# A nanobody interface on a 4Fe-4S ferredoxin-type protein

A lone tryptophan marked the binding site on the target, a 4Fe-4S ferredoxin-type domain-containing protein from unclassified Candidatus Riflebacteria. It lay on a strand, in a surface that also included cysteine-bearing loops and helices.

Target sequence: MHSRRYVNYRLGGGEWVPRFISSLDQKRCNQCCTCVQLCPASVFKRTVKGTVEPINRQDCIGCTVCERHCPAHAITCSAPAGEELPK

Starting nanobody (VHH): DVQLVESGGGLVQPGGSLRLSCAASGDISSIFVEGWYRQAPGKQRELVATIFVFGLTKYADSVKGRFTISRDNAKNTVYLQMNSLRPEDTAVYYCNAIRLDDDLPTYMYWGQGTLVTVSS

A model of the two together, with the target as the first chain:
Amino acid sequence: MHSRRYVNYRLGGGEWVPRFISSLDQKRCNQCCTCVQLCPASVFKRTVKGTVEPINRQDCIGCTVCERHCPAHAITCSAPAGEELPK
Amino acid sequence: DVQLVESGGGLVQPGGSLRLSCAASGDISSIFVEGWYRQAPGKQRELVATIFVFGLTKYADSVKGRFTISRDNAKNTVYLQMNSLRPEDTAVYYCNAIRLDDDLPTYMYWGQGTLVTVSS
Repeated sequence: MHSRRYVNYRLGGGEWVPRFISSLDQKRCNQCCTCVQLCPASVFKRTVKGTVEPINRQDCIGCTVCERHCPAHAITCSAPAGEELPK
Repeated sequence: DVQLVESGGGLVQPGGSLRLSCAASGDISSIFVEGWYRQAPGKQRELVATIFVFGLTKYADSVKGRFTISRDNAKNTVYLQMNSLRPEDTAVYYCNAIRLDDDLPTYMYWGQGTLVTVSS
């Protein structure tokens, strides 16, 4: 059984399967902050250490904007099973 | 494709109010998130407010309690009601829509921007 957060809706009423933030590879990340700027749910923040981290991953809606727009290809989004994604 | 047209920007005194509108047209059935971003001179674009088709809204901390995002489904129009405006709210405001479809990649659509100037 899946939680109700696994299915999102479009304006036309269609359902879609979200792909949530799974990982951000710090070795690849160049701290450009594109994901901070663009995420519609404010999942990402630049920390006081200067690193970019998905500190609000519980707010992720699964849109994959961050993965698609990361120039360093540091971000991976994964399909949900509710319990399968590590934090 | 989706077209977004913003309106409602202008010059306003501190403490004043404006309402921005964003009319969406075209292949809008695949949109699931809409929102407003802004960019002040010399700064990076930042999220202001988001609205989801299921009604959830989110706001940047700097605008909570002053701005309200809303949606008129009959007109396919998203509004940003901006109250208690401050000079630091001065920016070009951009409407945004995110398309998701099983067969198509995620895409962000942007409007042309509407200027809001808050000045005494």

All structures and binding outcomes here were predictions, with no experimental measurements behind them. Residues were numbered sequentially along each chain, without an antibody numbering scheme.

The starting binder met the target with its framework and all three complementarity-determining loops (CDRs). In each round a script edited the best design so far, and only edits predicted to improve it were carried forward.

## The hydrophobic face and the CDR1 backbone

In round 1, Phe32Leu/Met108Val was predicted to roughly match the starting design. In CDR1, Leu32 still reached target Trp16 and Cys63, but not Arg10 or Ile61. In CDR3, Val108 kept target Val65 and lost Leu38 and His69. Both replacements remained hydrophobic, though the contacts did not explain why the thinner packing cost so little.

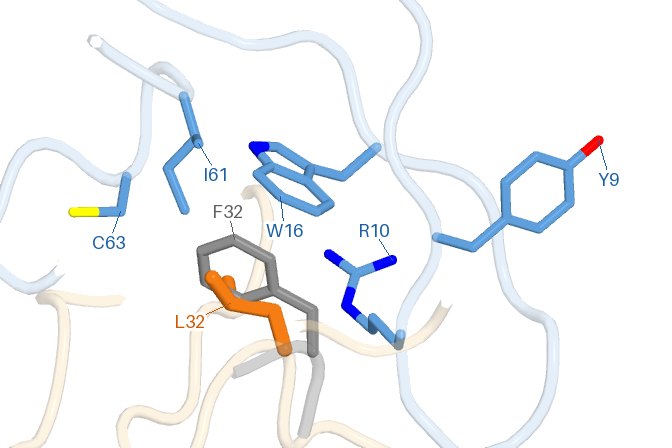
Phe32Leu near target Arg10, Trp16, Ile61 and Cys63, with the old side chain gray, the new one orange and target residues blue. These views use one predicted model apiece and draw its polar contacts as dashes; a bond that most other predictions lack is treated as absent in the text.

Predicted binding after Ser29Pro/Ile31Phe, in round 2, was weaker. These CDR1 positions lost their backbone hydrogen bonds to target Leu11 and Gly12, and the binder shifted. Proline lacks an amide hydrogen and phenylalanine needs more room than isoleucine, so either could have disturbed the pairing.

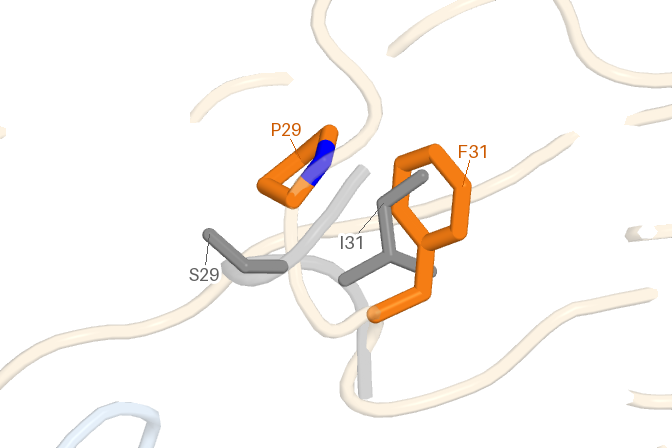
Ser29Pro/Ile31Phe, with the earlier binder superimposed on the new pose.

Round 3's Thr50Phe/Asp102Glu was computed to be strongly unfavorable, and the complex could not be modelled reliably. Thr50 in CDR2 had rested against target Pro40 and hydrogen-bonded to its backbone, whereas Asp102 in CDR3 had only grazed the target. A bulky ring replacing the hydroxyl was the likelier cause, although neither edit was tested alone.

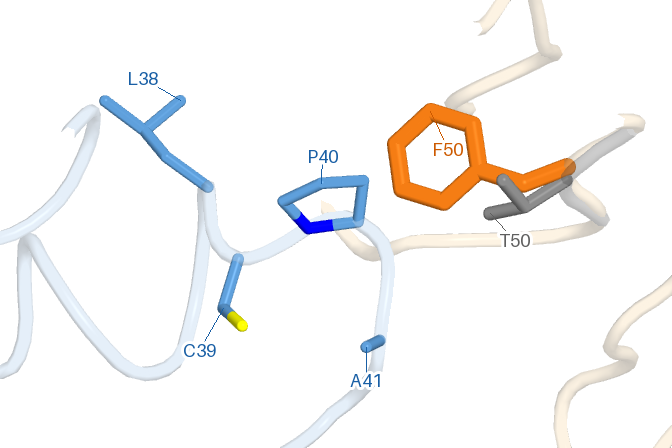
Thr50Phe, overlaid on the earlier pose beside target Leu38, Cys39, Pro40 and Ala41.

In round 4, Pro105Asp/Thr106Tyr was expected to leave the complex about as stable as before. Asp105 lost proline's contact with target Arg68. Tyr106 lay against that arginine but gave up threonine's hydrogen bonds to target Cys63, Thr64 and Arg68, suggesting that CDR3 could do without them.

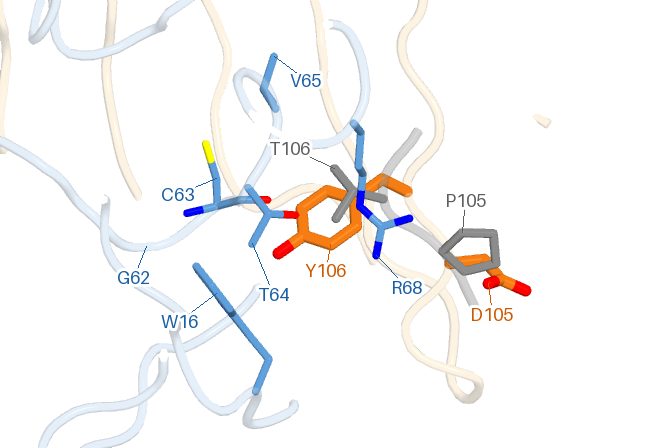
Pro105Asp/Thr106Tyr near target Cys63, Thr64, Val65 and Arg68.

Round 5, Ser29Ile/Phe52Asn/Met108Tyr, brought a large predicted regression and no dependable binding arrangement. Ser29 had paired with the target backbone, Phe52 had covered target Ile61, and Met108 had lain against target Leu38, Val65 and His69. With separate patches altered together, the cause remained unresolved.

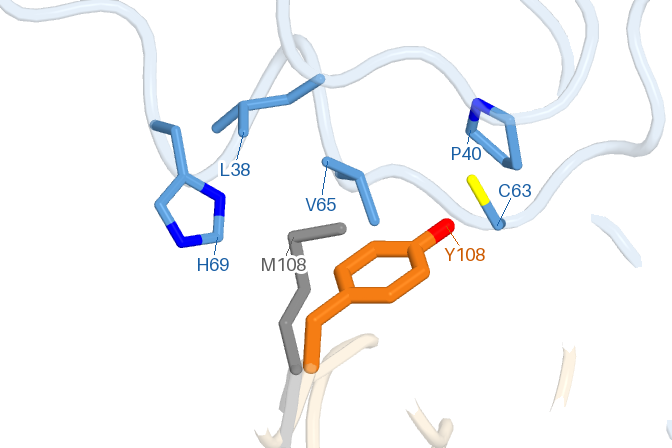
Met108Tyr, overlaid on the earlier pose beside target Leu38, Val65 and His69.

## The target's strands and the CDR3 loop

In round 6, Val53Ser/Thr106Pro was predicted to outperform the starting design and was kept. Ser53 in CDR2 added a hydrogen bond to the backbone of target Tyr9 while staying against Arg10 and Leu11. Pro106 lost threonine's hydrogen bonds but fitted against target Thr64, Val65 and Arg68, and binder Ser30 engaged target Arg10. New polar contacts or a stiffer CDR3 could each have helped.

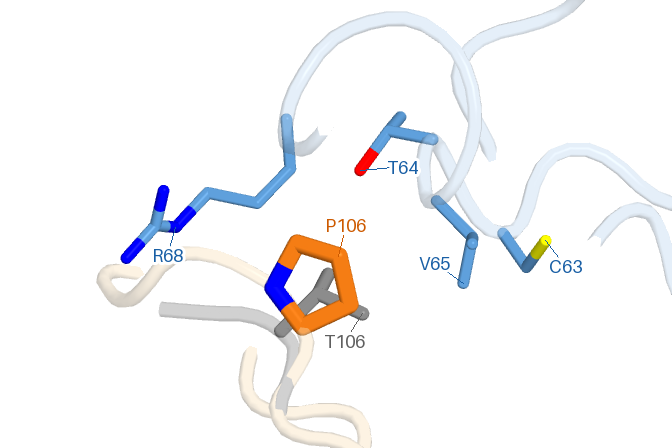
Thr106Pro beside target Cys63, Thr64, Val65 and Arg68.

Modelled binding after Ser30Gly/Ser53Val/Pro106Thr, in round 7, was weaker. Gly30 scarcely reached target Arg10, and Val53 lost the bond to target Tyr9. Thr106 recovered its bonds to target Cys63 and Thr64, apparently without compensating. This agreed with round 6, although the added glycine made it an imperfect reversal.

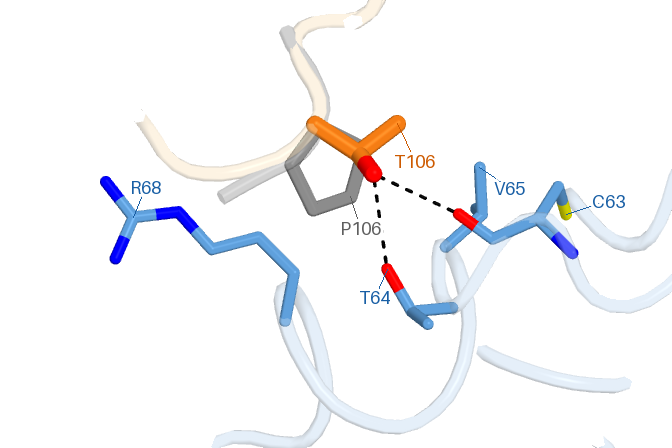
Pro106Thr beside target Cys63, Thr64, Val65 and Arg68.

Round 8's Ser30Ala/Glu34Arg/Pro105Tyr was computed to be highly unfavorable, leaving the binder's placement uncertain. Alanine removed the Ser30 hydroxyl near target Arg10, and tyrosine replaced a proline that had touched target Arg68. Glu34 in CDR1 had hardly met the target, so its charge reversal might have acted within the binder itself.

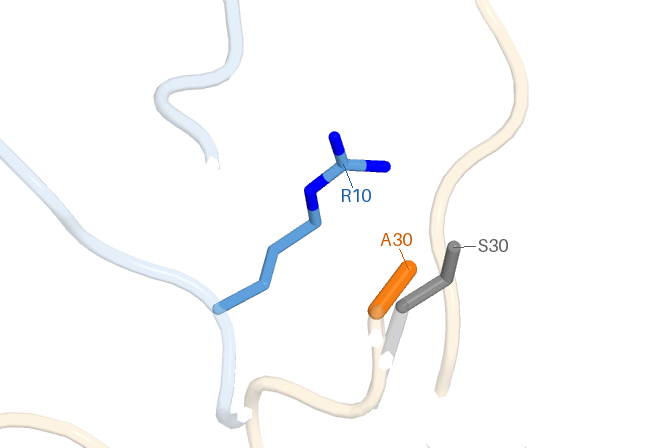
Ser30Ala, overlaid on the earlier pose beside target Arg10.

In round 9, Leu100Asn/Met108Leu was expected to leave the strength of the complex essentially unchanged. Asn100 in CDR3 kept the backbone bond to target Arg10, added a side-chain bond to it and stayed against target Trp16. However, Leu108 retained only target Val65, and binder Ser30 released target Arg10. Gains and losses may have cancelled.

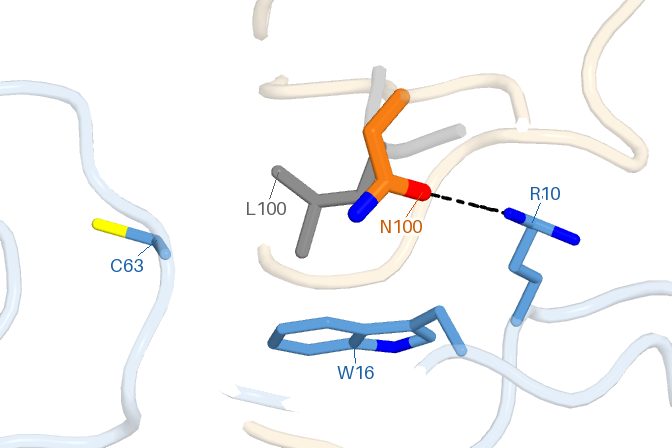
Leu100Asn beside target Arg10, Trp16 and Cys63.

Round 10, Val33Ala/Arg99Ser/Leu100Asn, was a predicted improvement on the best design so far and was carried forward. Asn100 again bonded to target Arg10, now with binder Met108 intact. Ala33 withdrew from target Pro40, which binder Phe52 now reached, while position 99 had no stable target contact before or after. The smaller alanine may have made room for the ring, but no edit was isolated.

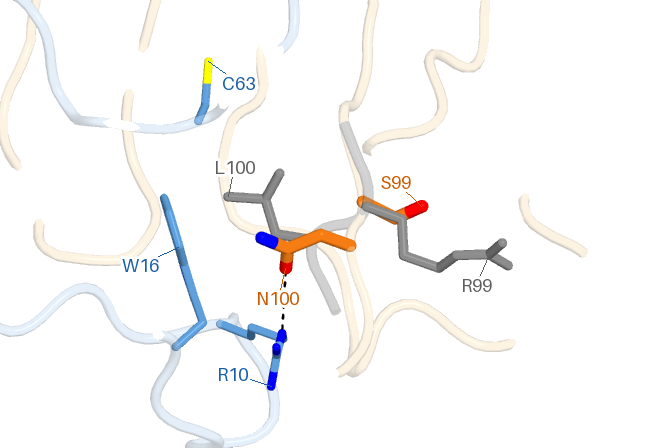
Arg99Ser/Leu100Asn with target Arg10, Trp16 and Cys63.

## The helical patch and the aromatic contacts

In round 11, Phe54Val/Met108Arg was predicted to underperform the best design so far by a wide margin. Val54 in CDR2 made closer contact with target Tyr9. Arg108 hydrogen-bonded to the backbone of target Leu38 but abandoned Val65 and His69. Placing a charge on this largely nonpolar helical patch was a plausible penalty.

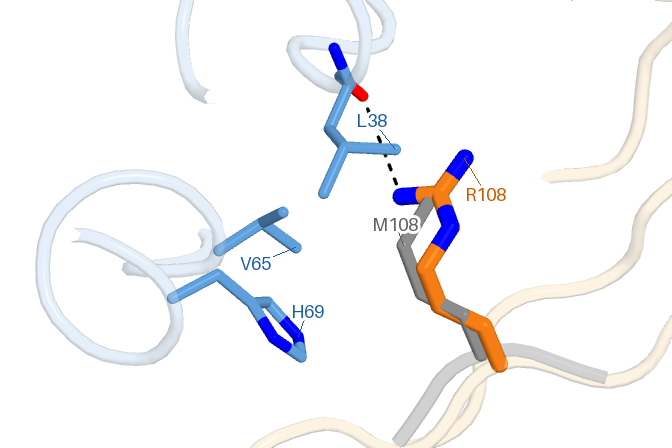
Met108Arg beside target Leu38, Val65 and His69.

Predicted binding after Phe32Leu/Asn100Tyr, in round 12, was much weaker. Leu32 lost target Ile61, Tyr100 lacked asparagine's side-chain bond to target Arg10, and binder Asp102 lost its salt bridge to that arginine. Because Leu32 had been tolerated in round 1, suspicion fell more on Tyr100, or on the pair, since both adjoined target Trp16.

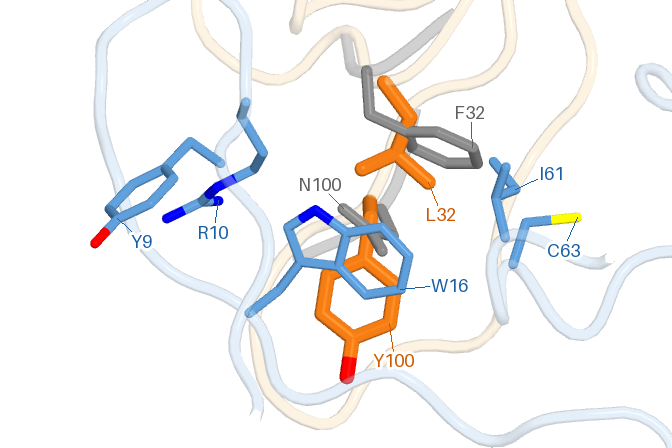
Phe32Leu/Asn100Tyr near target Arg10, Trp16, Ile61 and Cys63.

Round 13's Leu56Arg/Pro105Tyr was computed to be favorable and was retained. Tyr105 lay against target Arg68, as proline had, offering a broad ring suited to an arginine. Arg56 in CDR2 only brushed target Asp59 and Ile61, though attraction to the aspartate may have contributed. Binder Asp101 also gained a backbone bond to target Arg10. Tyr105 alone was therefore unlikely to explain round 8.

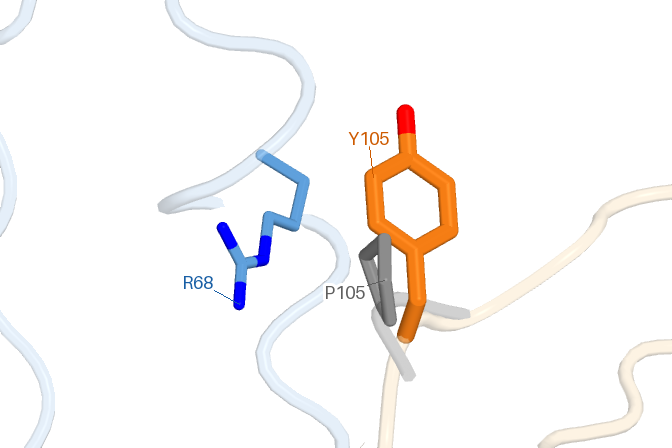
Pro105Tyr beside target Arg68.

In round 14, Phe52Ser/Pro106Arg was expected to weaken the complex greatly. Phe52 had spanned target Pro40, Ala41 and Ile61, and Pro106 had met target Val65 and Arg68. Neither replacement held a lasting contact, and binder Tyr105 also left target Arg68. Polar side chains seemed poor substitutes for these nonpolar rings.

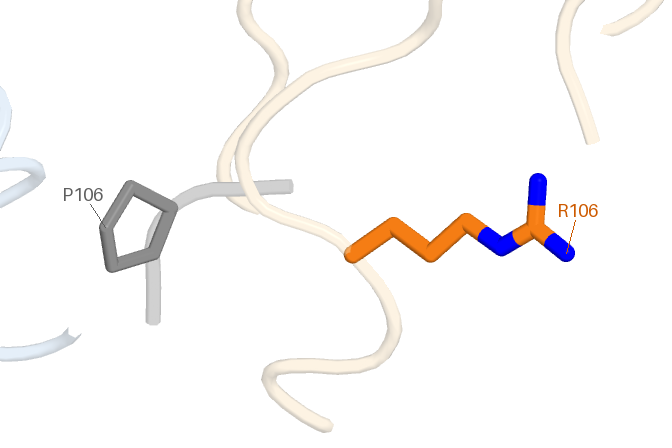
Pro106Arg, with the earlier binder superimposed on the new pose.

Round 15, Arg56Ser/Asn100Leu/Tyr105Pro, was a steep predicted regression from the best design so far. Target Arg10 lost its bonds from the binder's Asn100 side chain and Asp101 backbone. Ser56 made no stable contact, while Pro105 still touched target Arg68. The lost bonds probably mattered, but the contacts only partly explained so large a decline.

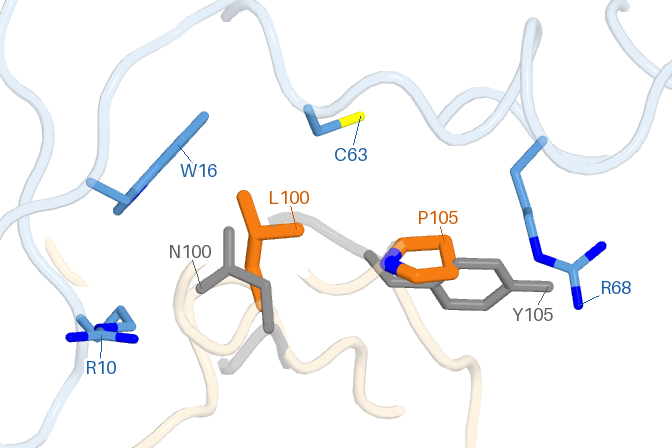
Asn100Leu/Tyr105Pro with target Arg10, Trp16, Cys63 and Arg68.

In round 16, Phe32His/Phe52Leu was predicted to underperform the best design so far. His32 kept target Trp16 and Cys63 but lost Ile61, and Leu52 kept target Ile61 but lost Pro40 and Ala41. Reduced nonpolar coverage of these target loops was the likely cost.

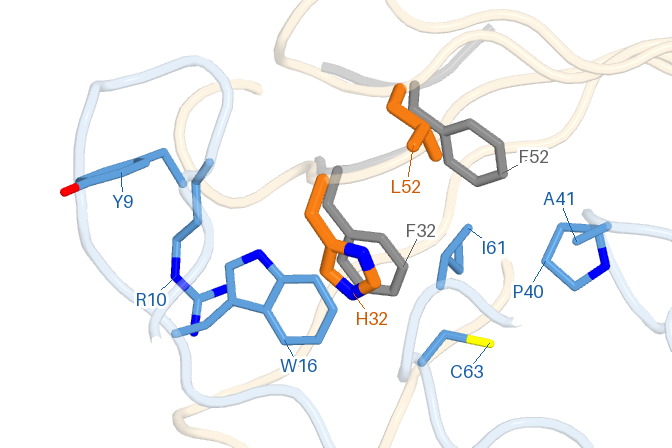
Phe32His/Phe52Leu near target Trp16, Pro40, Ala41, Ile61 and Cys63.

## The interface as a whole

The best design overall came from round 13. It carried Val33Ala/Val53Ser/Leu56Arg/Arg99Ser/Leu100Asn/Pro105Tyr/Thr106Pro and was predicted to bind far better than the starting nanobody.

Final sequence: DVQLVESGGGLVQPGGSLRLSCAASGDISSIFAEGWYRQAPGKQRELVATIFSFGRTKYADSVKGRFTISRDNAKNTVYLQMNSLRPEDTAVYYCNAISNDDDLYPYMYWGQGTLVTVSS

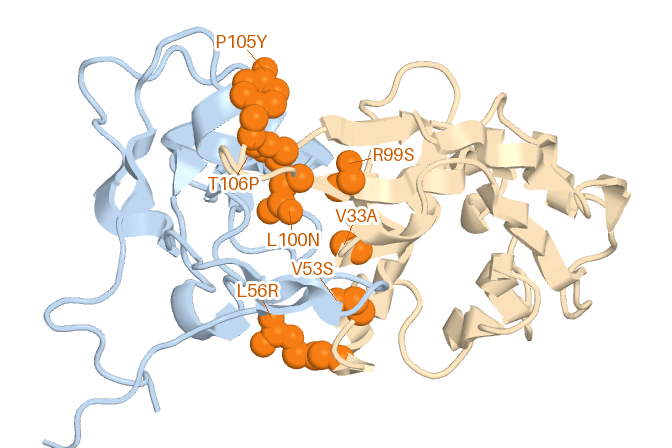
The final complex, with the target pale blue, the binder pale orange and side chains that differ from the start as orange spheres.

The predictions favored a hydrophobic face bordered by hydrogen bonds. Binder Phe32 covered target Trp16, Ile61 and Cys63; binder Phe52 and Thr50 met target Pro40; and binder Met108, with framework Tyr37 and Trp110, met target Leu38. At the border, the preferred designs preserved CDR1 backbone pairing and placed small polar side chains, Ser53 and Asn100, by target Tyr9 and Arg10. Rings at binder positions 105 and 106 appeared to suit target Arg68.

Because edits always came in groups, these preferences remained inferences. Smaller hydrophobic residues at binder position 108 were tolerated. The predictions disfavored combinations that disturbed positions 29 and 31, put bulk at 50, reversed the charge at 34, removed the ring at 52, replaced Asn100, or introduced arginine at 106 or either arginine or tyrosine at 108.